A leucine, set between an isoleucine and a glycine on a short helix, is the landmark of this site on the target, the bacterial phosphocarrier protein HPr.

Target sequence: MLTQTLTVKNRLGLHARPSALLAKTANLYESSILLKDKVRTVDAKSILGLMTMALPKGTELVVCVDGPDEASALRHVVELFETRFGEPD

Starting minibinder, 79 residues: PDYEKFSIPELEAEMRRLERAMARLADQEKADPDVKRAFAAGEVPPNTPRIVELNRQGAVKQKAYLRALELLEQKEAAQ

A model of the two together, with the target as the first chain:
């Protein structure tokens, strides 16, 4: 199991587009991918779970990845957050 | 719908419609009593028949949304 703290960096936060891209990416991997904020744990493979979190810019979260491809899955998820899902600041 | 035949404004409108639909489904899931209980316990929501169906509908809209986005980006790059 791998964990890492991430920050939402894109201006509009985790709205429909980044949520759809993240869920698509998460579904490429066999590993379990969970996102945890202060109040909730959601499955990153669920578009509705991600939209329920609706995290604004600047929010910190923890990603938890556990499975046979966990290193690749974590790297890809981190890349999406660091590149702001292809959105401006 | 045959998104390949949509204009840029039509793809944008369709994407906004899909965003609203997914947001309404997320609101329904968040309001579900079993989801509320799971969140209060720090757990992942359970796969009750209601939640499975909501997630299935969400996945359908997500797929359509991503397809429309792909085509929109292709059309914008061709301009």

All structures and binding outcomes here are computed, not measured. Target residues are marked as HPr's; all others are the binder's. Each candidate is made from the best design so far and compared with it, and substitutions carry forward only where stated.

Loop residue Glu43 grazes HPr's Thr41, and Tyr65 in helix 3 rests against HPr's Arg17 and Ala20. What happens to predicted binding with Glu43→Ala/Tyr65→Gln?

Result: Predicted binding decreases sharply, and no reliable bound arrangement emerges. Losing the aromatic ring may be responsible, but the substitutions are not tested separately.

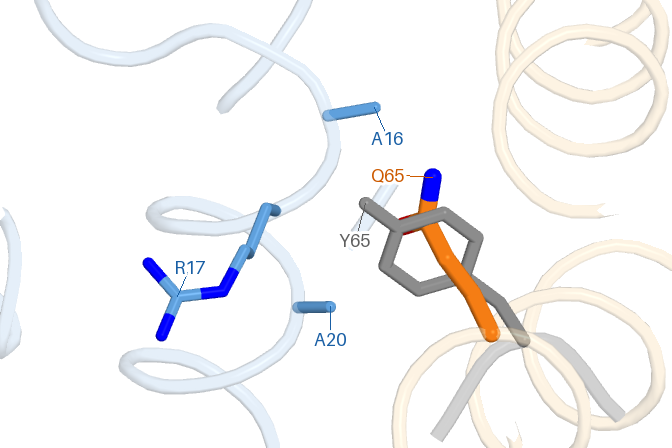
Tyr65→Gln near HPr's Ala16, Arg17 and Ala20, with the old side chain gray, the new one orange and target residues blue. Dashes in these pictures mark polar contacts in a single prediction; the discussion ignores those that don't recur across predictions.

Leu25 in helix 1 meets HPr's Leu48, and Leu66 in helix 3 meets HPr's Ala20 and Lys24. True or false: Leu25→Met/Leu66→Ala strengthens predicted binding?

Result: False; modelled binding gets much weaker, and the binder's placement becomes uncertain. Alanine may be too short to replace leucine, though the methionine could also contribute.

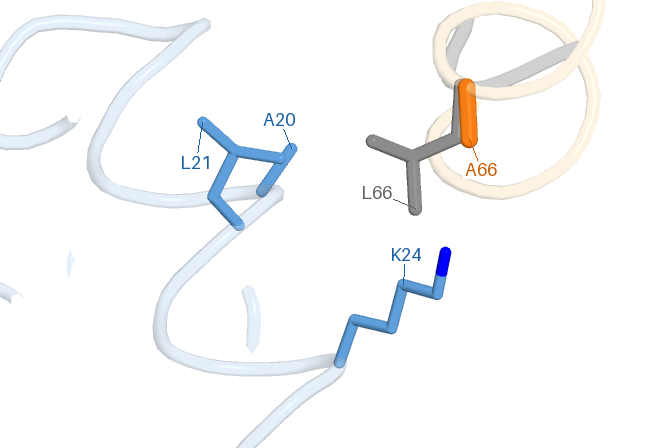
Leu66→Ala, overlaid on the earlier pose, with HPr's Ala20, Leu21 and Lys24.

Met22 in helix 1 touches HPr's Met51, while Phe39 in helix 2 lies against HPr's Arg40, Val42 and Thr52. Is Met22→Val/Phe39→Leu predicted to be a stronger binder or a weaker one?

Result: A far weaker one in the prediction, with no dependable pose. Both side chains stay nonpolar, so reach or shape may matter.

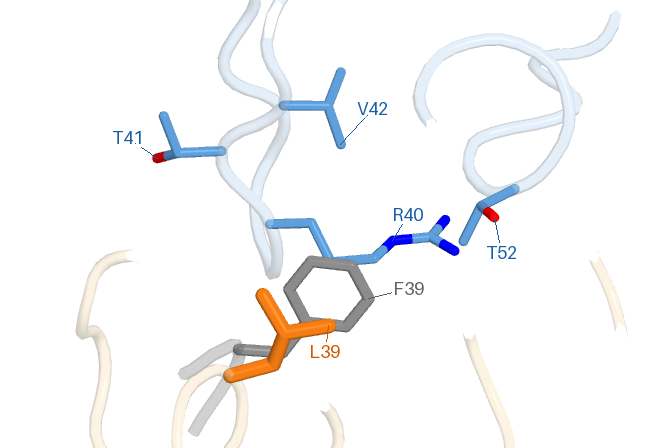
Phe39→Leu, overlaid on the earlier pose, with HPr's Arg40, Thr41, Val42 and Thr52.

Met22 contacts HPr's Met51, and Tyr65 covers HPr's Arg17 and Ala20. True or false: Met22→Glu/Tyr65→Leu weakens predicted binding?

Result: True, computed binding becomes much weaker, and the complex is uncertain. A charge facing methionine and the loss of a ring beside arginine are both plausible costs.

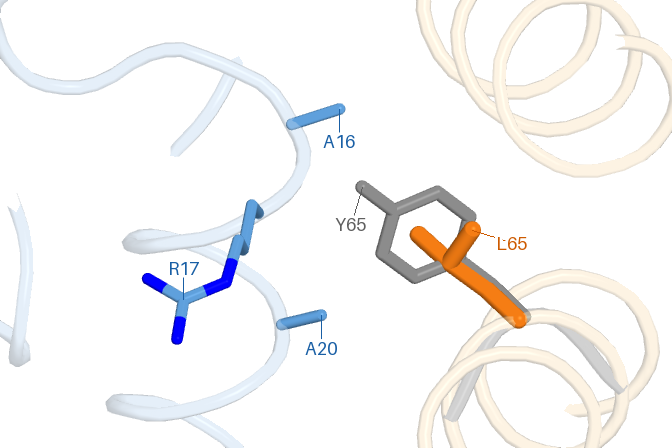
Tyr65→Leu, overlaid on the earlier pose, with HPr's Ala16, Arg17 and Ala20.

Glu19 in helix 1 rests on HPr's Ala16, and Gly58 in helix 3 skims HPr's Ile47 and Leu48. Is Glu19→Gly/Gly58→Phe expected to bind less or more avidly?

Result: Much less avidly, by prediction, with no trustworthy placement. Glycine may loosen helix 1, or phenylalanine may crowd the interface.

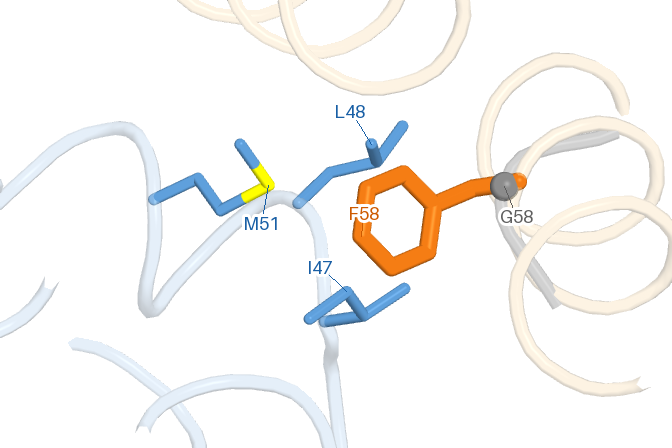
Gly58→Phe, overlaid on the earlier pose, with HPr's Ile47, Leu48 and Met51.

Asp27 in helix 1 has no lasting contact with the target. What happens to predicted binding with Asp27→Ala?

Result: Predicted binding decreases greatly. Ala27 finds no steady partner either, and Leu69 loses contact with HPr's Arg17. The local contacts do not explain so large a loss.

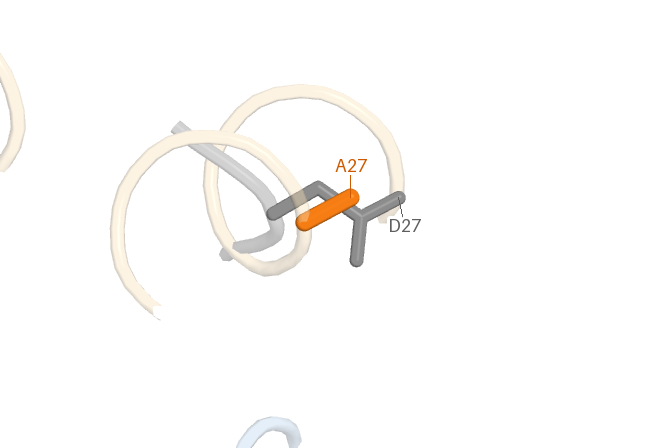
Asp27→Ala, with no target residue near enough to draw.

Phe39 lies against HPr's Arg40, Val42 and Thr52. True or false: Phe39→Pro strengthens predicted binding?

Result: True, modelled binding improves, and Pro39 carries forward. Of those partners, it stays packed only against HPr's Arg40. Contacts do not explain the gain; proline's effect on the backbone might.

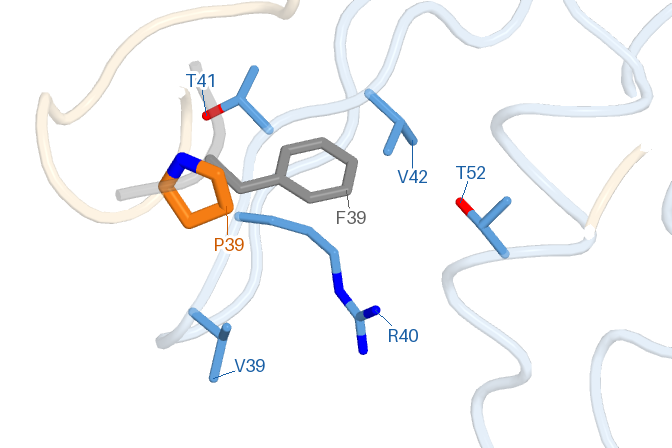
Phe39→Pro beside HPr's Val39, Arg40, Thr41, Val42 and Thr52.

In helix 1, Ala23 brushes HPr's Met51 and Leu25 presses against HPr's Leu48. Which better describes Ala23→Phe/Leu25→Val: a stronger predicted binder or a weaker one?

Result: A much weaker predicted binder, which cannot be placed reliably. The ring may be too bulky, or valine, shorter and less suited to helices, may replace leucine poorly.

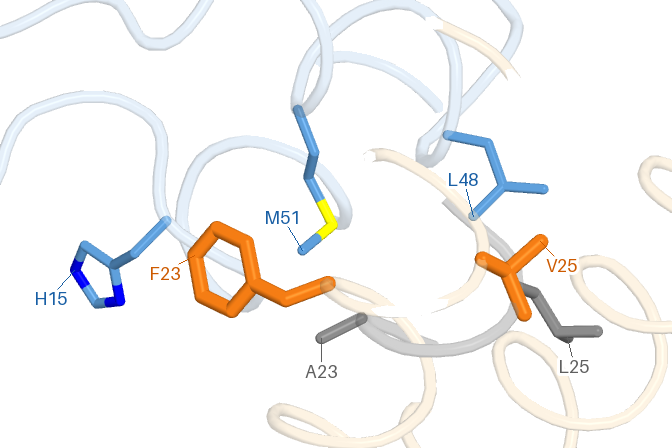
Ala23→Phe/Leu25→Val with HPr's His15, Leu48 and Met51.

Loop residue Val44 nestles against HPr's Leu34 and Thr41. True or false: Val44→Glu weakens predicted binding?

Result: True, computed binding becomes weaker. Glu44 only skims HPr's Val39, Arg40 and Thr41, and the binder shifts. Met22 leaves HPr's Met51, and Asn55 loses its hydrogen bond to HPr's Ser46. Gln62 moves its hydrogen bonding from the backbone of HPr's Ala20 to that of HPr's Lys45 and Ile47, while Glu73 gains a salt bridge to HPr's Lys24. A charge probably suits valine's nonpolar niche poorly.

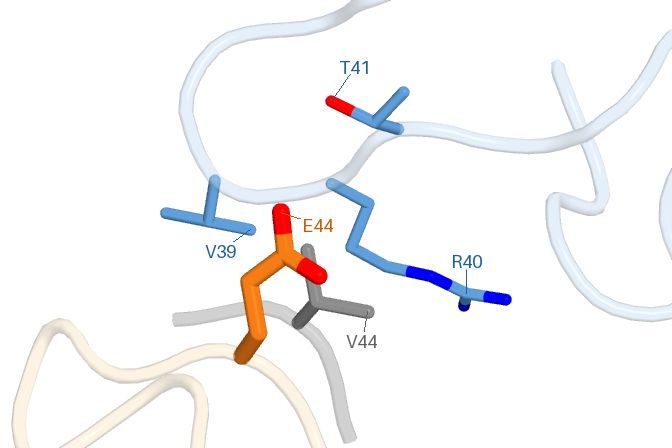
Val44→Glu, with the old binder overlaid on the new pose, near HPr's Val39, Arg40 and Thr41.

Glu29 in helix 1 grazes HPr's Ser46, Leu48 and Gly49. Gln62 in helix 3 touches HPr's Ala20 and Ile47, hydrogen bonding to that alanine's backbone. Is Glu29→Met/Gln62→Leu expected to bind less or more avidly?

Result: More avidly, by prediction, and both substitutions are kept. Met29 settles against HPr's Leu48, and Leu62 retains glutamine's packing without the hydrogen bond. Nonpolar side chains plausibly match this hydrophobic patch better, though neither can be credited alone.

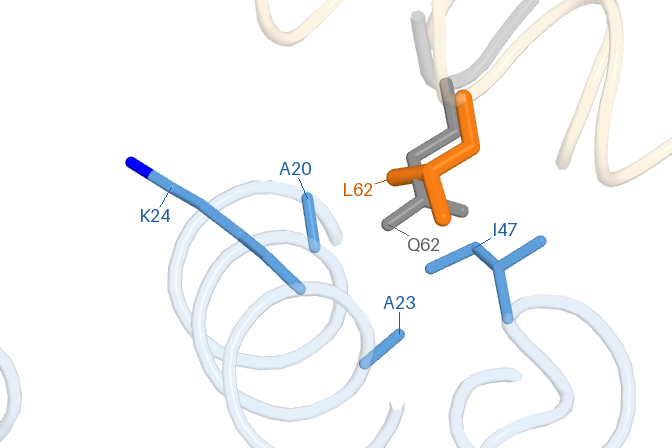
Gln62→Leu with HPr's Ala20, Ala23, Lys24 and Ile47.

Leu25 meets HPr's Leu48, and Asn55 in helix 3 hydrogen bonds to HPr's Ser46. What happens to predicted binding with Leu25→His/Asn55→Thr?

Result: Predicted binding decreases steeply, leaving no credible pose. Histidine may be too polar for its neighbor, and threonine may not reach the serine.

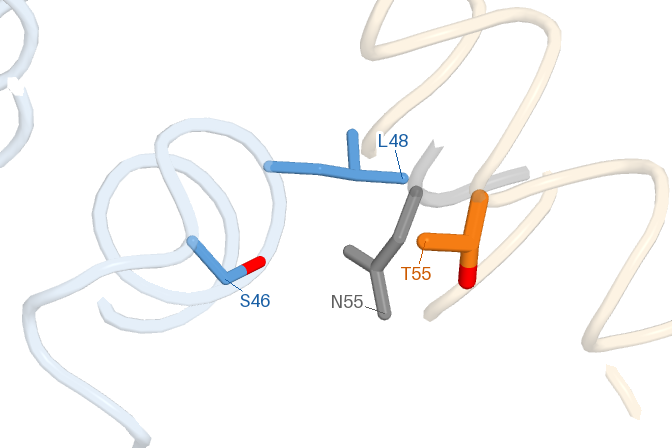
Asn55→Thr near HPr's Ser46 and Leu48.

Pro39 now only brushes HPr's Val39 and Arg40, and Lys61 in helix 3 has no consistent target contact. True or false: Pro39→Phe/Lys61→His strengthens predicted binding?

Result: True, modelled binding improves, and both carry forward. Phe39 lies against HPr's Arg40 and Val42, while His61 has no steady partner. Met22 gains HPr's Ile47, Gly42 makes a backbone hydrogen bond to HPr's Thr41, and Val44 trades that threonine for HPr's Asp43. Since proline is favored earlier, the gain may reflect His61 or the changed surrounding sequence.

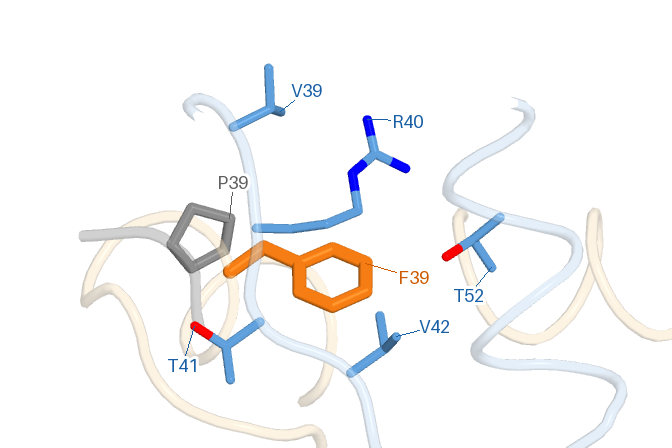
Pro39→Phe beside HPr's Val39, Arg40, Thr41, Val42 and Thr52.

Leu25 and Asn55 still engage HPr's Leu48 and Ser46, respectively. Is Leu25→Val/Asn55→Asp predicted to be a stronger binder or a weaker one?

Result: A far weaker one in the prediction, although both new residues keep those interactions. Ala26 loses HPr's Leu48, and Val44 moves from HPr's Val42 and Asp43 to HPr's Thr41. Looser packing around valine or the cost of partly burying aspartate could be responsible.

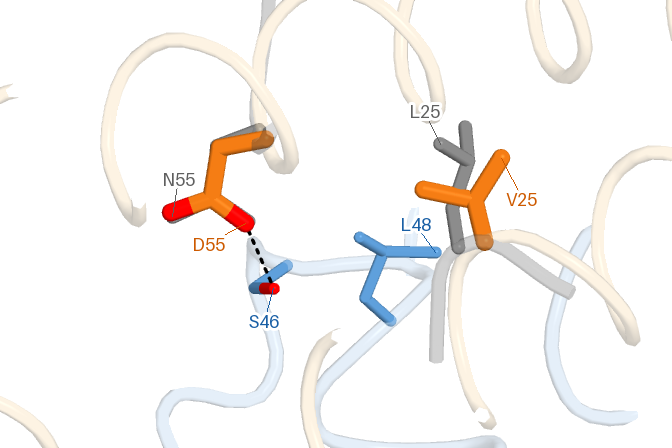
Leu25→Val/Asn55→Asp with HPr's Ser46 and Leu48.

Glu43 makes only glancing contact with HPr's Thr41. True or false: Glu43→Met weakens predicted binding?

Result: False; computed binding barely shifts, and the candidate is set aside. Met43 touches the threonine just as lightly, suggesting a peripheral position.

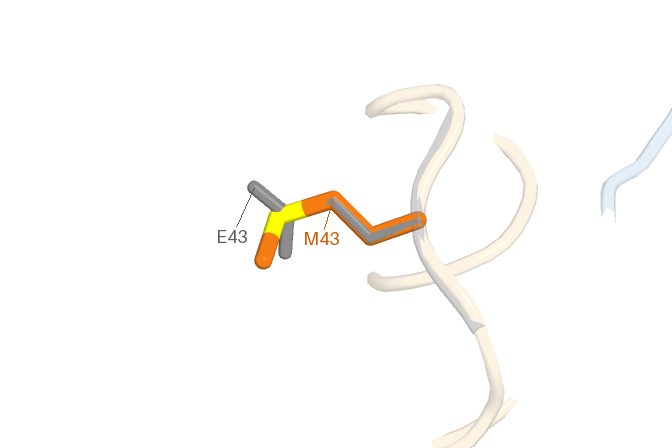
Glu43→Met, with no target residue near enough to draw.

Loop residue Gly42 hydrogen bonds through its backbone to HPr's Thr41. Is Gly42→His expected to bind less or more avidly?

Result: About equally avidly, by prediction, so glycine stays. His42 keeps the bond and meets HPr's Val39, while Val44 exchanges HPr's Val42 and Asp43 for HPr's Leu34. Gains and losses may cancel.

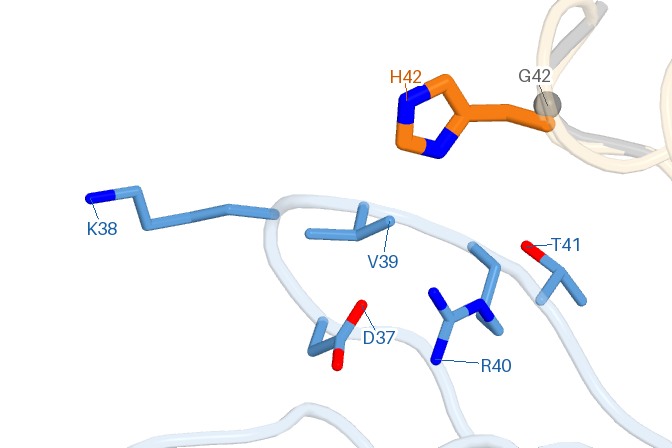
Gly42→His near HPr's Asp37, Lys38, Val39, Arg40 and Thr41.

Leu54 in helix 3 scarcely reaches HPr's Leu48. What happens to predicted binding with Leu54→Ser?

Result: Predicted binding stays about level, and leucine is retained. Ser54 is equally marginal, which may explain the tolerance. Ala26 moves from HPr's Leu48 to HPr's Met51, Met29 gains HPr's Thr52, and Val44 trades HPr's Asp43 for HPr's Thr41.

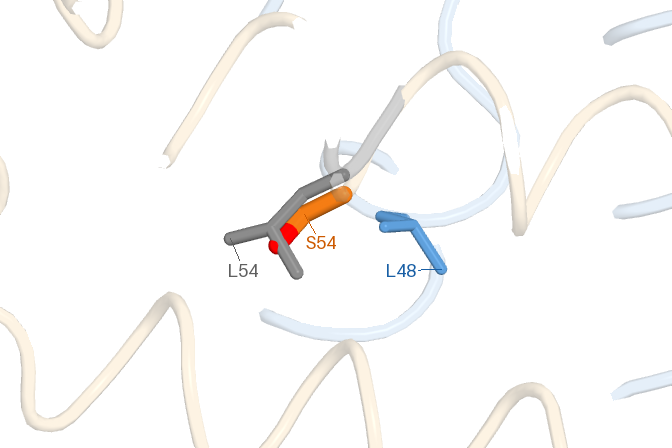
Leu54→Ser beside HPr's Leu48.

Leu66 rests against HPr's Ala20 and Lys24. True or false: Leu66→Asp strengthens predicted binding?

Result: False; modelled binding gets much weaker. Asp66 hardly reaches either partner. Despite lysine's positive charge, this spot seems to favor nonpolar contact with its carbon chain and the neighboring alanine.

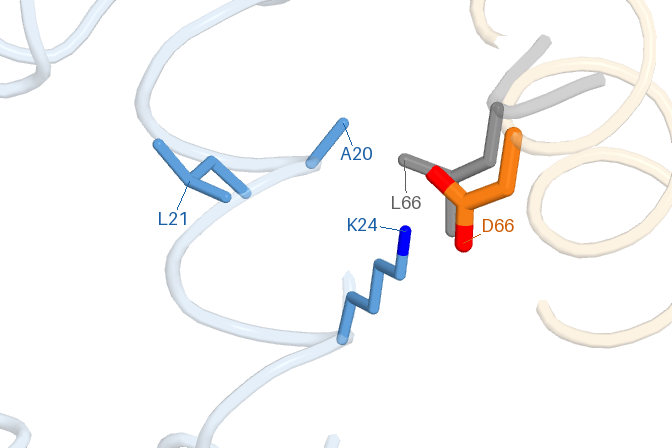
Leu66→Asp with HPr's Ala20, Leu21 and Lys24.

Leu62 sits against HPr's Ala20 and Ile47. Which better describes Leu62→Arg: a stronger predicted binder or a weaker one?

Result: Neither; predicted binding is roughly equivalent, so leucine stays. Arg62 keeps those partners and adds HPr's Ala23, while Leu66 gains HPr's Leu21. Arginine's carbon chain may stand in for leucine.

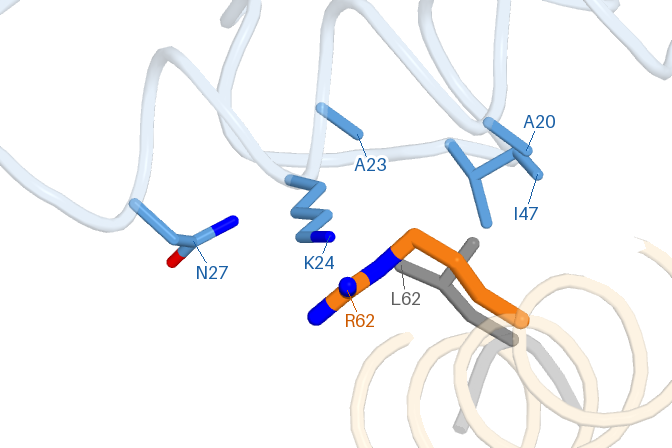
Leu62→Arg with HPr's Ala20, Ala23, Lys24, Asn27 and Ile47.

The best design overall is the Pro39→Phe/Lys61→His candidate, predicted to bind far better than the start and with a confidently modelled interface. With Phe39 restored, its net substitutions are Glu29→Met/Lys61→His/Gln62→Leu.

Final sequence: PDYEKFSIPELEAEMRRLERAMARLADQMKADPDVKRAFAAGEVPPNTPRIVELNRQGAVHLKAYLRALELLEQKEAAQ

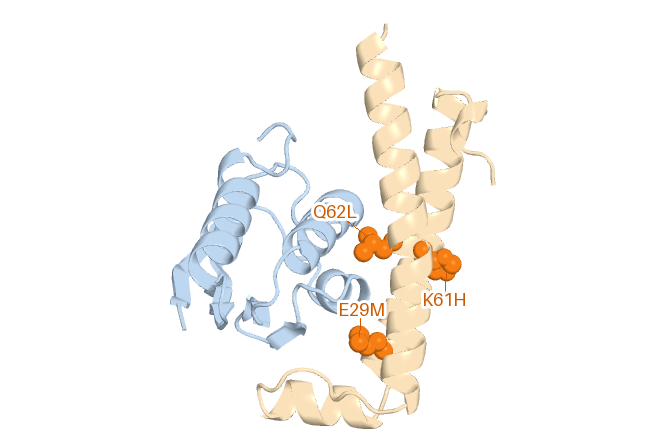
The final complex, with HPr pale blue, the binder pale orange and side chains that differ from the start as orange spheres.

The predictions favor nonpolar cover for HPr's Ile47, Leu48 and Met51, supplied by Met22, Leu25, Ala26 and Met29. Along HPr's Arg17, Ala20 and Lys24, they favor leucine or arginine at binder position 62, leucine at 66 and probably an aromatic ring at 65. Val44 provides a small nonpolar contact with the target's strand, near Phe39, whose advantage is uncertain. The modelled polar links join Asn55 to HPr's Ser46, Gly42's backbone to HPr's Thr41, and the untested Glu73 to HPr's Arg17. Binder positions 42, 43 and 54 tolerate the single substitutions tried.

The predictions disfavor acidic side chains at binder positions 44 and 66, and alanine in place of Asp27, despite its lack of steady target contact. They also favor keeping Met22, Leu25, Asn55 and Tyr65: every candidate altering one is predicted to bind far worse, although each of those carries a second substitution.